Client: The site on this DinB-like domain-containing protein from Weissella mixes oily leucines and methionines with charged side chains. How does a minibinder cover the first kind without stranding the second away from water?

The target sequence is MRKQHPFNFEKWYQFLVNAEGVQIPWVEGEHMTTHPVYDDQMVSLVRSFEWSDYYDQNYDRTLHQKGLDQLREEEVDMIARTSHDFRELRAVTSVIIHEERHLEGMWAAMLEKGILLRLLQRLESQTPTDFLGPNY

The starting binder is VTYKEVEKAFERILEDFKEYGLLVFAYKYVLKRLLELVSKVGDKEIAKKAEKLYKKMQKEIEELASQ

Backbone model:
Amino acid sequence: MRKQHPFNFEKWYQFLVNAEGVQIPWVEGEHMTTHPVYDDQMVSLVRSFEWSDYYDQNYDRTLHQKGLDQLREEEVDMIARTSHDFRELRAVTSVIIHEERHLEGMWAAMLEKGILLRLLQRLESQTPTDFLGPNY
Amino acid sequence: VTYKEVEKAFERILEDFKEYGLLVFAYKYVLKRLLELVSKVGDKEIAKKAEKLYKKMQKEIEELASQ
Repeated sequence: MRKQHPFNFEKWYQFLVNAEGVQIPWVEGEHMTTHPVYDDQMVSLVRSFEWSDYYDQNYDRTLHQKGLDQLREEEVDMIARTSHDFRELRAVTSVIIHEERHLEGMWAAMLEKGILLRLLQRLESQTPTDFLGPNY
Repeated sequence: VTYKEVEKAFERILEDFKEYGLLVFAYKYVLKRLLELVSKVGDKEIAKKAEKLYKKMQKEIEELASQ
């Protein structure tokens, strides 16, 4: 039995467009820490993506296999603009989505710079026709 | 706010990078947000010292990422 967990890309584009160039609010925490405050739409986007078949649960292994063990902004932006590698796009998007748990601010960086928007647009455009089967 | 507290805050981010740093730019971005907080809540002397530390740690992250 094939499970199909689609991701509705179009649902999030207006939110992502509106987020580009807008600094996410940051608030002071305990012990000289600072924390981003995310819109509920960002949290919902993340949950939807992590549930979808687009999420690469083994993104760290995928990135390693492709020689992308550490990623700079220019590399991520280049991938977002030019990649034709669906597995690469899935892994890069997945690492951004998931790694907020290790460093609060990952999403803020990608929202403000418009890179998450470009990644999702590219990922959608490079999705193989048979990826989710006929009933998406 | 003391400079010692500021130094510890920056060091925590660098330590997280050393353990989990897949996305180099995010750690550099968060360091910038921390500098902005320090510049808001600290006095001018602390803010100047924090800026020097910030630049040093930006370079250190780049050096570690190049290995």

Consultant: That depends on the shape and polarity of each side chain. Every structure and binding effect here is inferred by computation, not measured. Each variant is compared with the parent, the best design so far, and substitutions are always in the binder.

Client: Take F to L at position 25 and V to L at position 38. F25 rests against target R72, E73, V76, M106, A109 and M110, while V38 grazes target M32.

Consultant: The pair is computed to be strongly unfavorable. No reliable bound arrangement emerges. Leucine may fit the ring's space poorly, but the two substitutions cannot be separated.

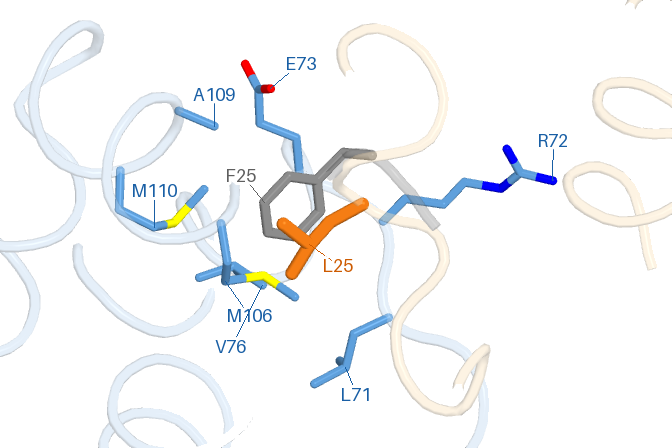
F to L at position 25 near target E73, V76 and M110, with the old side chain gray, the new one orange and target residues blue. Each close-up shows one of several predicted models, with close polar atoms joined by dashes; some don't hold up in repeat predictions, and the text doesn't count them.

Client: What about R to H at position 33, L to I at position 37 and E to D at position 62? R33 touches target Q23 and W26 and pairs with E112, L37 meets target E28 and M32, and E62 pairs with target R72.

Consultant: This variant is computed to be unfavorable. H33 keeps only target W26, and I37 trades target M32 for T34. D62 still holds target R72, but binder S66 lets go of it. The lost contacts plausibly outweigh the gains.

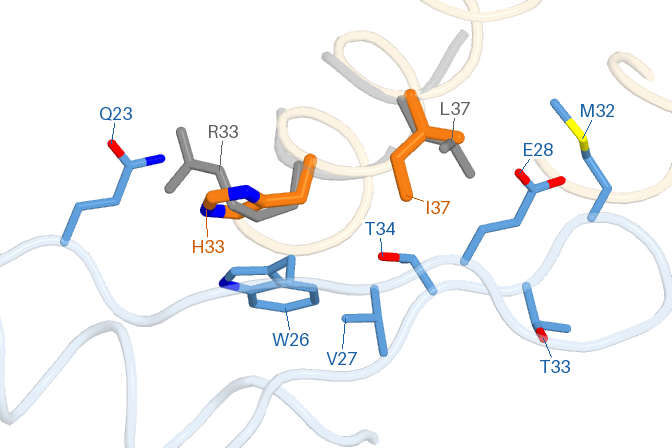
L to I at position 37 and R to H at position 33, near target W26, E28 and T34.

Client: And A to M at position 9, V to L at position 24 and Y to I at position 27? The old residues contact target M32, L71 and L103 respectively, V24 also through a backbone hydrogen bond.

Consultant: Together they are computed to be highly unfavorable. The binder has no dependable placement, so contacts cannot identify the cause.

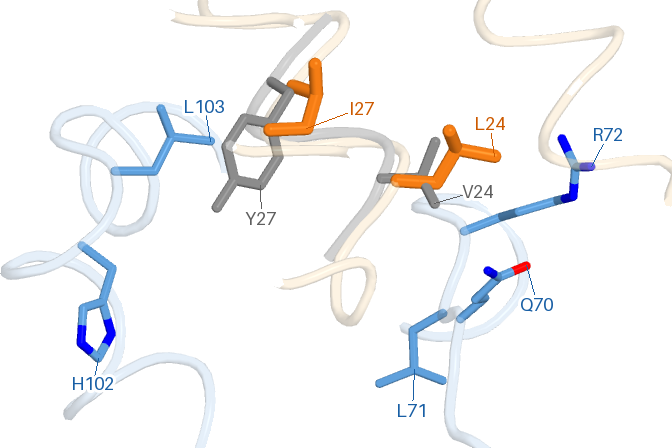
V to L at position 24 and Y to I at position 27, near target L71 and L103.

Client: Consider L to K at position 22 and R to K at position 33. In the binder's loop, L22 touches target V95 and bonds to the backbone of L71. R33 reaches target Q23, W26 and E112.

Consultant: That is computed to be favorable and becomes the parent. K22 keeps leucine's contacts and adds a salt bridge to target D60, while K33 retains only target W26. Lysine probably suits position 22 because its hydrocarbon stem packs while its charged tip reaches the acid, though neither substitution appears alone.

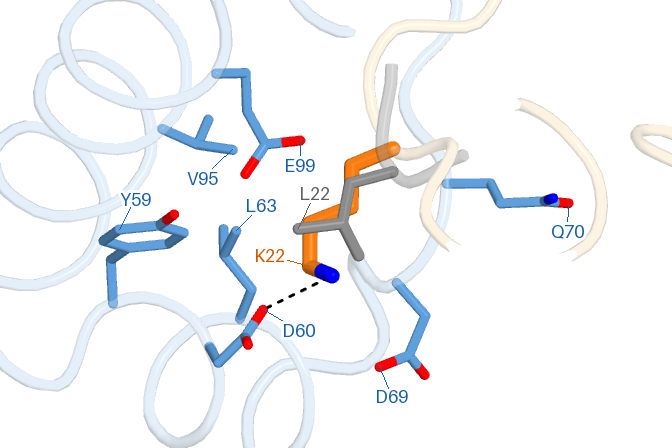
L to K at position 22, near target D60 and V95.

Client: Next are R to H at position 12 and A to T at position 26. R12 has no stable partner in this parent, and A26 sits against target M106.

Consultant: The result is computed to be unfavorable. H12 remains unengaged and T26 still meets target M106, so the contacts offer little explanation.

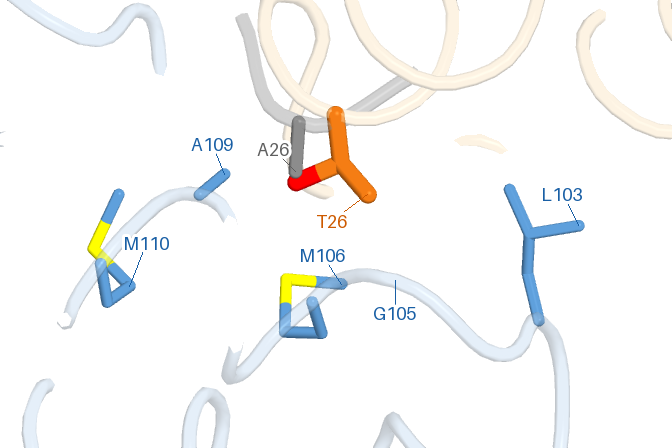
A to T at position 26, near target M106.

Client: How about K to R at position 22 with L to R at position 37? K22 engages target D60, L71 and V95, and L37 lies against target E28, M32 and T34.

Consultant: These are computed to be strongly unfavorable. R22 keeps those partners, and R37 hydrogen bonds to the target backbone at G29 and T33. Perhaps the new bonds fail to repay the cost of taking arginine out of water.

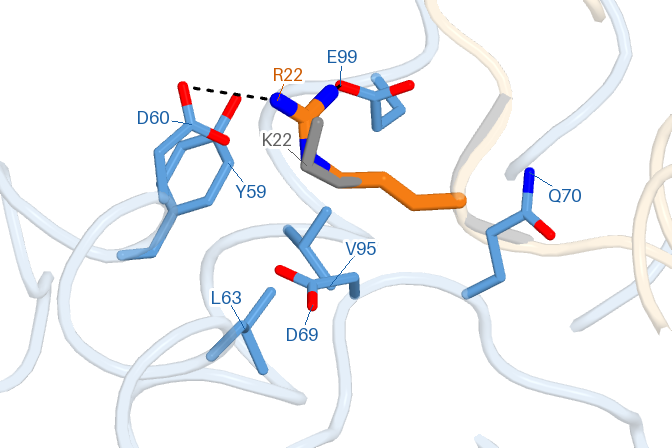
K to R at position 22, near target D60 and V95.

Client: Then F to L at position 17, A to S at position 26 and E to N at position 36? A26 contacts target M106, while F17 and E36 only brush target Q70 and Q23 respectively.

Consultant: This set is computed to be very unfavorable, with no convincing complex. F17 might support the binder's own fold, but that is conjecture.

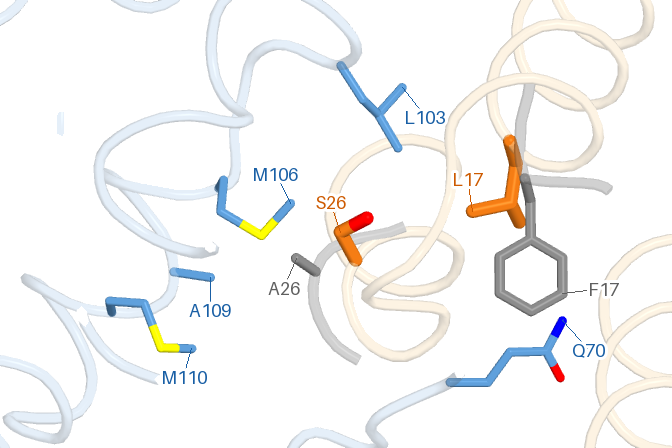
A to S at position 26 and F to L at position 17, near target M106 and Q70.

Client: What follows from D to K at position 16 and L to H at position 37? D16 skims target H102, and L37 touches target E28, M32 and T34.

Consultant: The combination is computed to be favorable, and both carry forward. K16 still only skims target H102, H37 keeps target E28 and T34, and binder V30 gains target W26. Histidine may suit those polar neighbours, and lysine may complement the target's overall acidity.

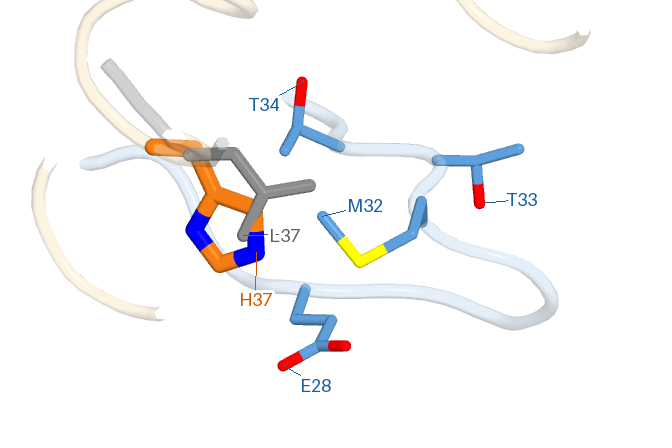
L to H at position 37, near target E28 and T34.

Client: Now I to L at position 13 and F to M at position 25. I13 leans on target L103, and F25 here contacts target E73, A109 and K113.

Consultant: By a wide margin, this is computed to be unfavorable. L13 nearly loses target L103, M25 exchanges target A109 for M110 and I115, and binder V6 leaves target M32. Looser packing along the binder's first helix may contribute.

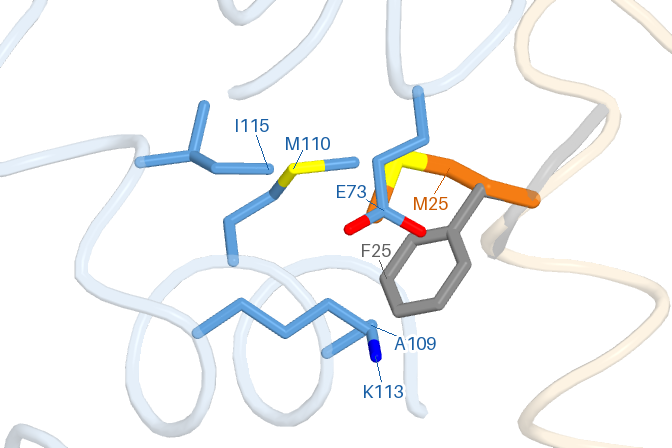
F to M at position 25, near target E73, M110, K113 and I115.

Client: What of L to A at position 23 and S to K at position 66? L23 nestles among target V95, I96, E99, M106 and M110, and S66 hydrogen bonds to target R72.

Consultant: They are computed to be strongly unfavorable. A23 contacts only target E99, and K66 has no lasting partner. New hydrogen bonds to target E99 apparently cannot compensate for vacating a hydrophobic pocket.

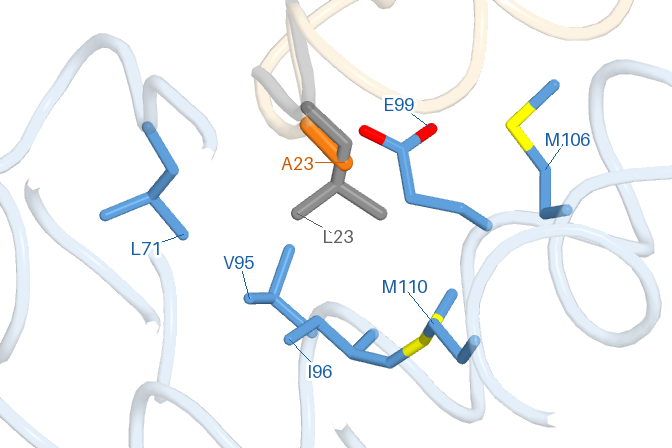
L to A at position 23, near target V95, I96, E99 and M106.

Client: Take E to D at position 5, F to I at position 25 and K to R at position 33. E5 grazes target H31 and M32, F25 meets target E73, A109 and K113, and K33 touches target W26.

Consultant: This trio is computed to be favorable, making a new parent. D5 settles against target H31 and M32, and I25 keeps target E73 and K113. R33 adds target Q23 and a hydrogen bond to the backbone of target I24, while binder E36 and H37 bond to target Q23 and E28 respectively. That polar network may explain the gain, although no single substitution can claim it.

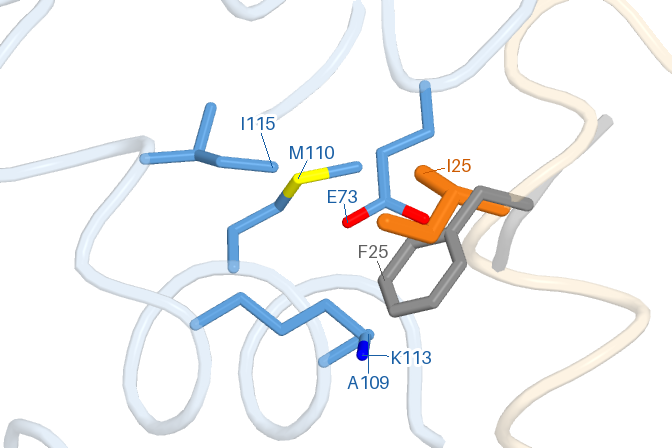
F to I at position 25, near target E73 and K113.

Client: And I to M at position 13 with Y to R at position 20? I13 now hardly reaches target L103, and Y20 lies against target H102.

Consultant: That pair is computed to be highly unfavorable. M13 contacts target L103 and R20 adds a salt bridge to target E99, but binder D5 and V6 lose target M32. The new bridge may come at the expense of packing elsewhere.

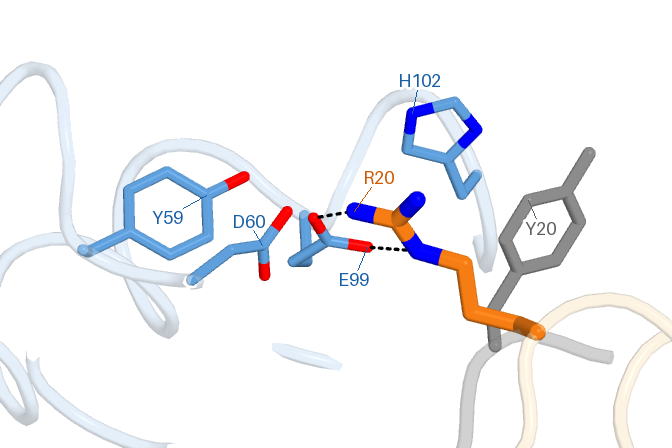
Y to R at position 20, near target E99 and H102.

Client: Consider Y to K at position 20, Y to F at position 27 and H to Y at position 37. The tyrosines touch target H102 and L103 respectively, while H37 bonds to target E28 and touches T34.

Consultant: The variant is computed to be strongly unfavorable. K20 pairs with target D60 and E99, and F27 keeps target L103, but Y37 lacks histidine's hydrogen bond. Binder V6 and A9 leave target M32, again suggesting that added salt bridges do not offset lost packing.

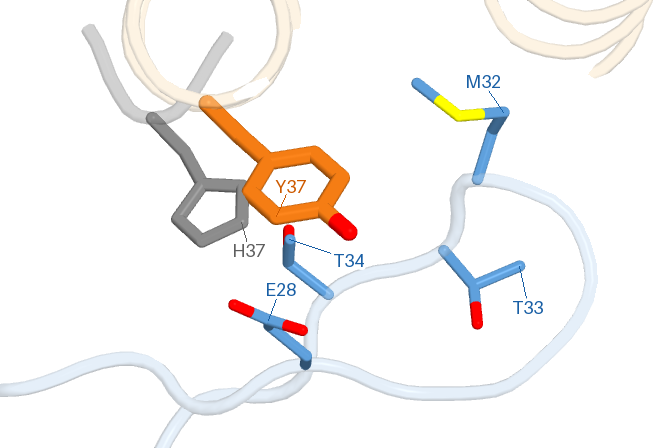
H to Y at position 37, near target E28, M32 and T34.

Client: What about D to M at position 5, F to N at position 17 and R to F at position 33? D5 meets target H31 and M32, F17 brushes target Q70, and R33 engages target Q23, I24 and W26.

Consultant: These are computed to be very unfavorable, leaving the binder's placement uncertain. Phenylalanine cannot supply arginine's hydrogen bond, and asparagine may destabilize the binder's first helix.

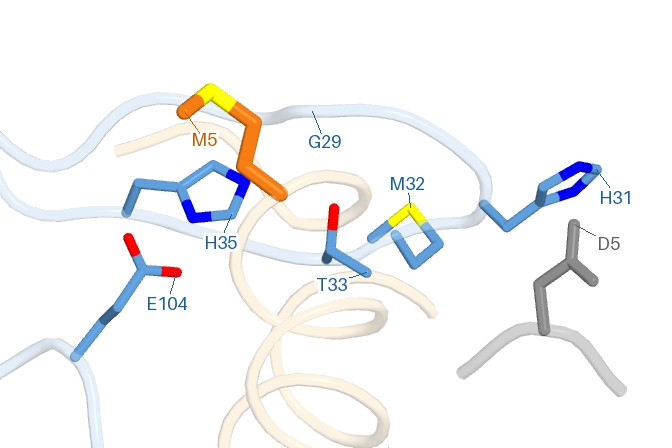
D to M at position 5 near target H31 and M32, with the variant overlaid on the parent's pose.

Client: Then F to T at position 17 and A to I at position 26? F17 has its glancing contact with target Q70, and A26 faces target M106.

Consultant: The change is computed to be heavily unfavorable. T17 has no steady partner. I26 reaches target L103, G105 and M106, but binder L23 loses target V95, I96 and M110. Extra bulk at position 26 may lever the loop out of its pocket.

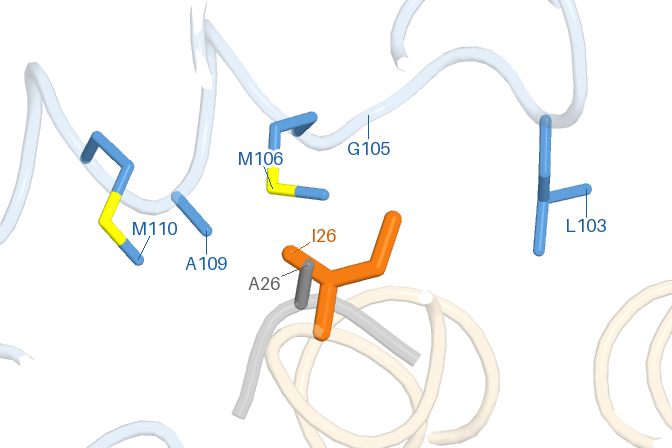
A to I at position 26, near target L103, G105 and M106.

Client: How do D to H at position 5, A to M at position 9 and V to L at position 30 fare? D5 touches target H31 and M32, A9 target M32, and V30 target W26, L103 and G105.

Consultant: Collectively they are computed to be strongly unfavorable. H5 keeps only target M32, M9 makes just faint contacts, and L30 retains valine's partners. Larger side chains may hold the helices off the surface.

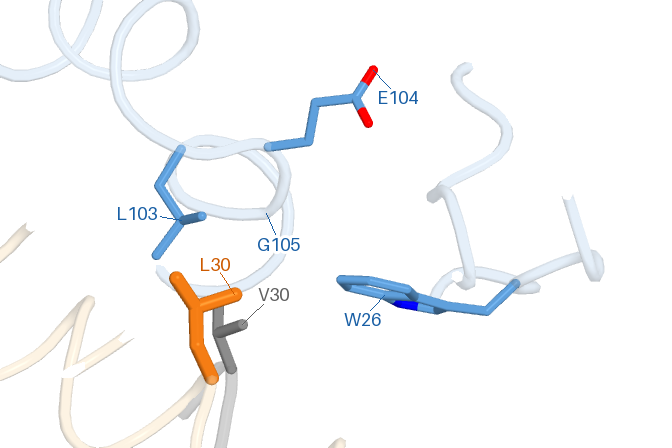
V to L at position 30, near target W26, L103 and G105.

Client: Next are A to V at position 9, F to V at position 17 and L to F at position 23. A9 contacts target M32, F17 grazes target Q70, and L23 sits among target L71, V95, I96, M106 and M110.

Consultant: This is computed to be highly unfavorable. V9 keeps target M32, V17 is unengaged, and F23 lies against target E99 and H102 instead. Binder G21 also loses its bond to target Q70. The ring is probably too large for the pocket.

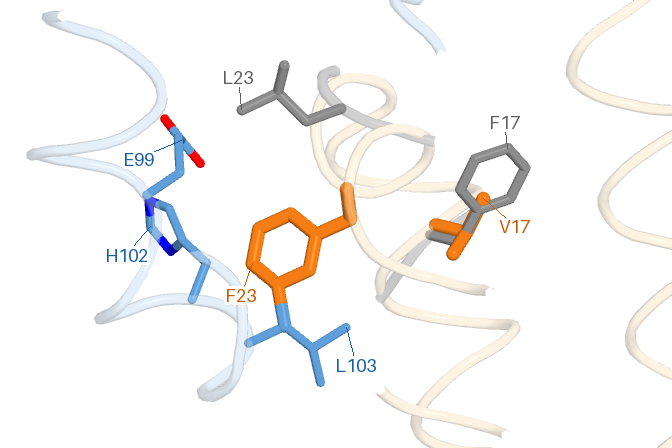
L to F at position 23 and F to V at position 17 near target E99, H102 and L103, with the old binder overlaid on the new pose.

Client: And Y to T at position 29 with E to Y at position 62? Y29 spans target W26, A108, A109 and E112, hydrogen bonding to that glutamate. E62 pairs with target R72.

Consultant: The two together are computed to be very unfavorable. T29 reaches only target A109, and Y62 touches target R72 without a salt bridge. Both losses plausibly matter.

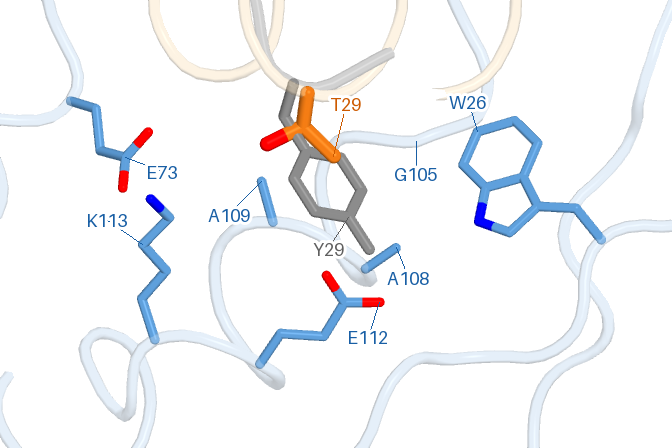
Y to T at position 29, near target W26, A109 and E112.

Client: What of H to K at position 37 and V to A at position 41? H37 bonds to target E28 and touches T34, while V41 skims target E28 and M32.

Consultant: This variant is computed to be strongly unfavorable. K37 forms a salt bridge with target E28, but A41 has no stable contact, and binder D5 and V6 lose target M32. Disturbed packing around that methionine may be responsible.

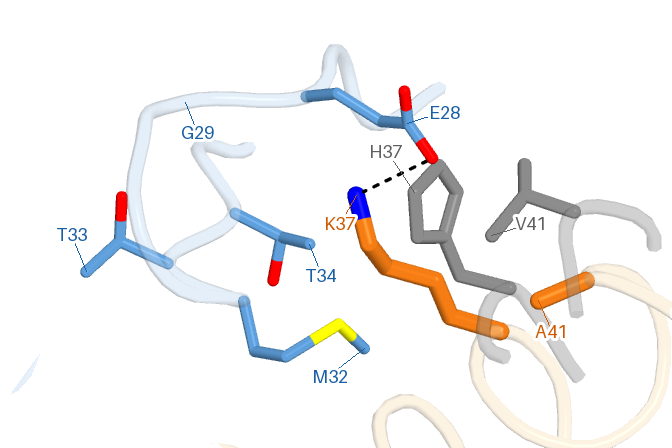
H to K at position 37 and V to A at position 41, near target E28, M32 and T34.

Client: Which design comes out best overall?

Consultant: The one carrying D5, K16, K22, I25 and H37, with position 33 back at arginine. It is computed to be far more favorable than the start, and its interface is predicted with confidence.

Its sequence is VTYKDVEKAFERILEKFKEYGKLVIAYKYVLKRLLEHVSKVGDKEIAKKAEKLYKKMQKEIEELASQ

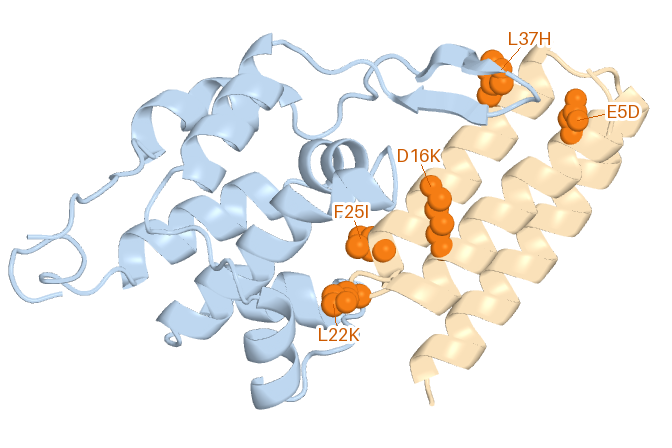
The whole final complex, with the target pale blue, the binder pale orange and side chains that differ from the start as orange spheres.

Client: So what does this target want from a binder?

Consultant: The predictions favor a loop that seats L23 in the hydrophobic pocket around target V95, I96 and M106, while the neighbouring backbone bonds to target Q70 and L71 and binder K22 reaches target D60. Along the second helix, they favor small A26, compact V30, aromatic Y29 beside target W26 and E112, and hydrogen bonding from R33 and H37. Position 25 accommodates isoleucine or phenylalanine. Elsewhere, short side chains at 5, 6 and 9 cover target M32, Y20 meets target H102, and acidic E62 pairs with target R72.

They disfavor shrinking or enlarging L23, adding bulk at 9 or 26, replacing F17, and putting lysine or arginine at 20 or 37. Because the substitutions come in groups, each preference is an inference, but across the predictions an extra salt bridge rarely makes up for disrupted packing.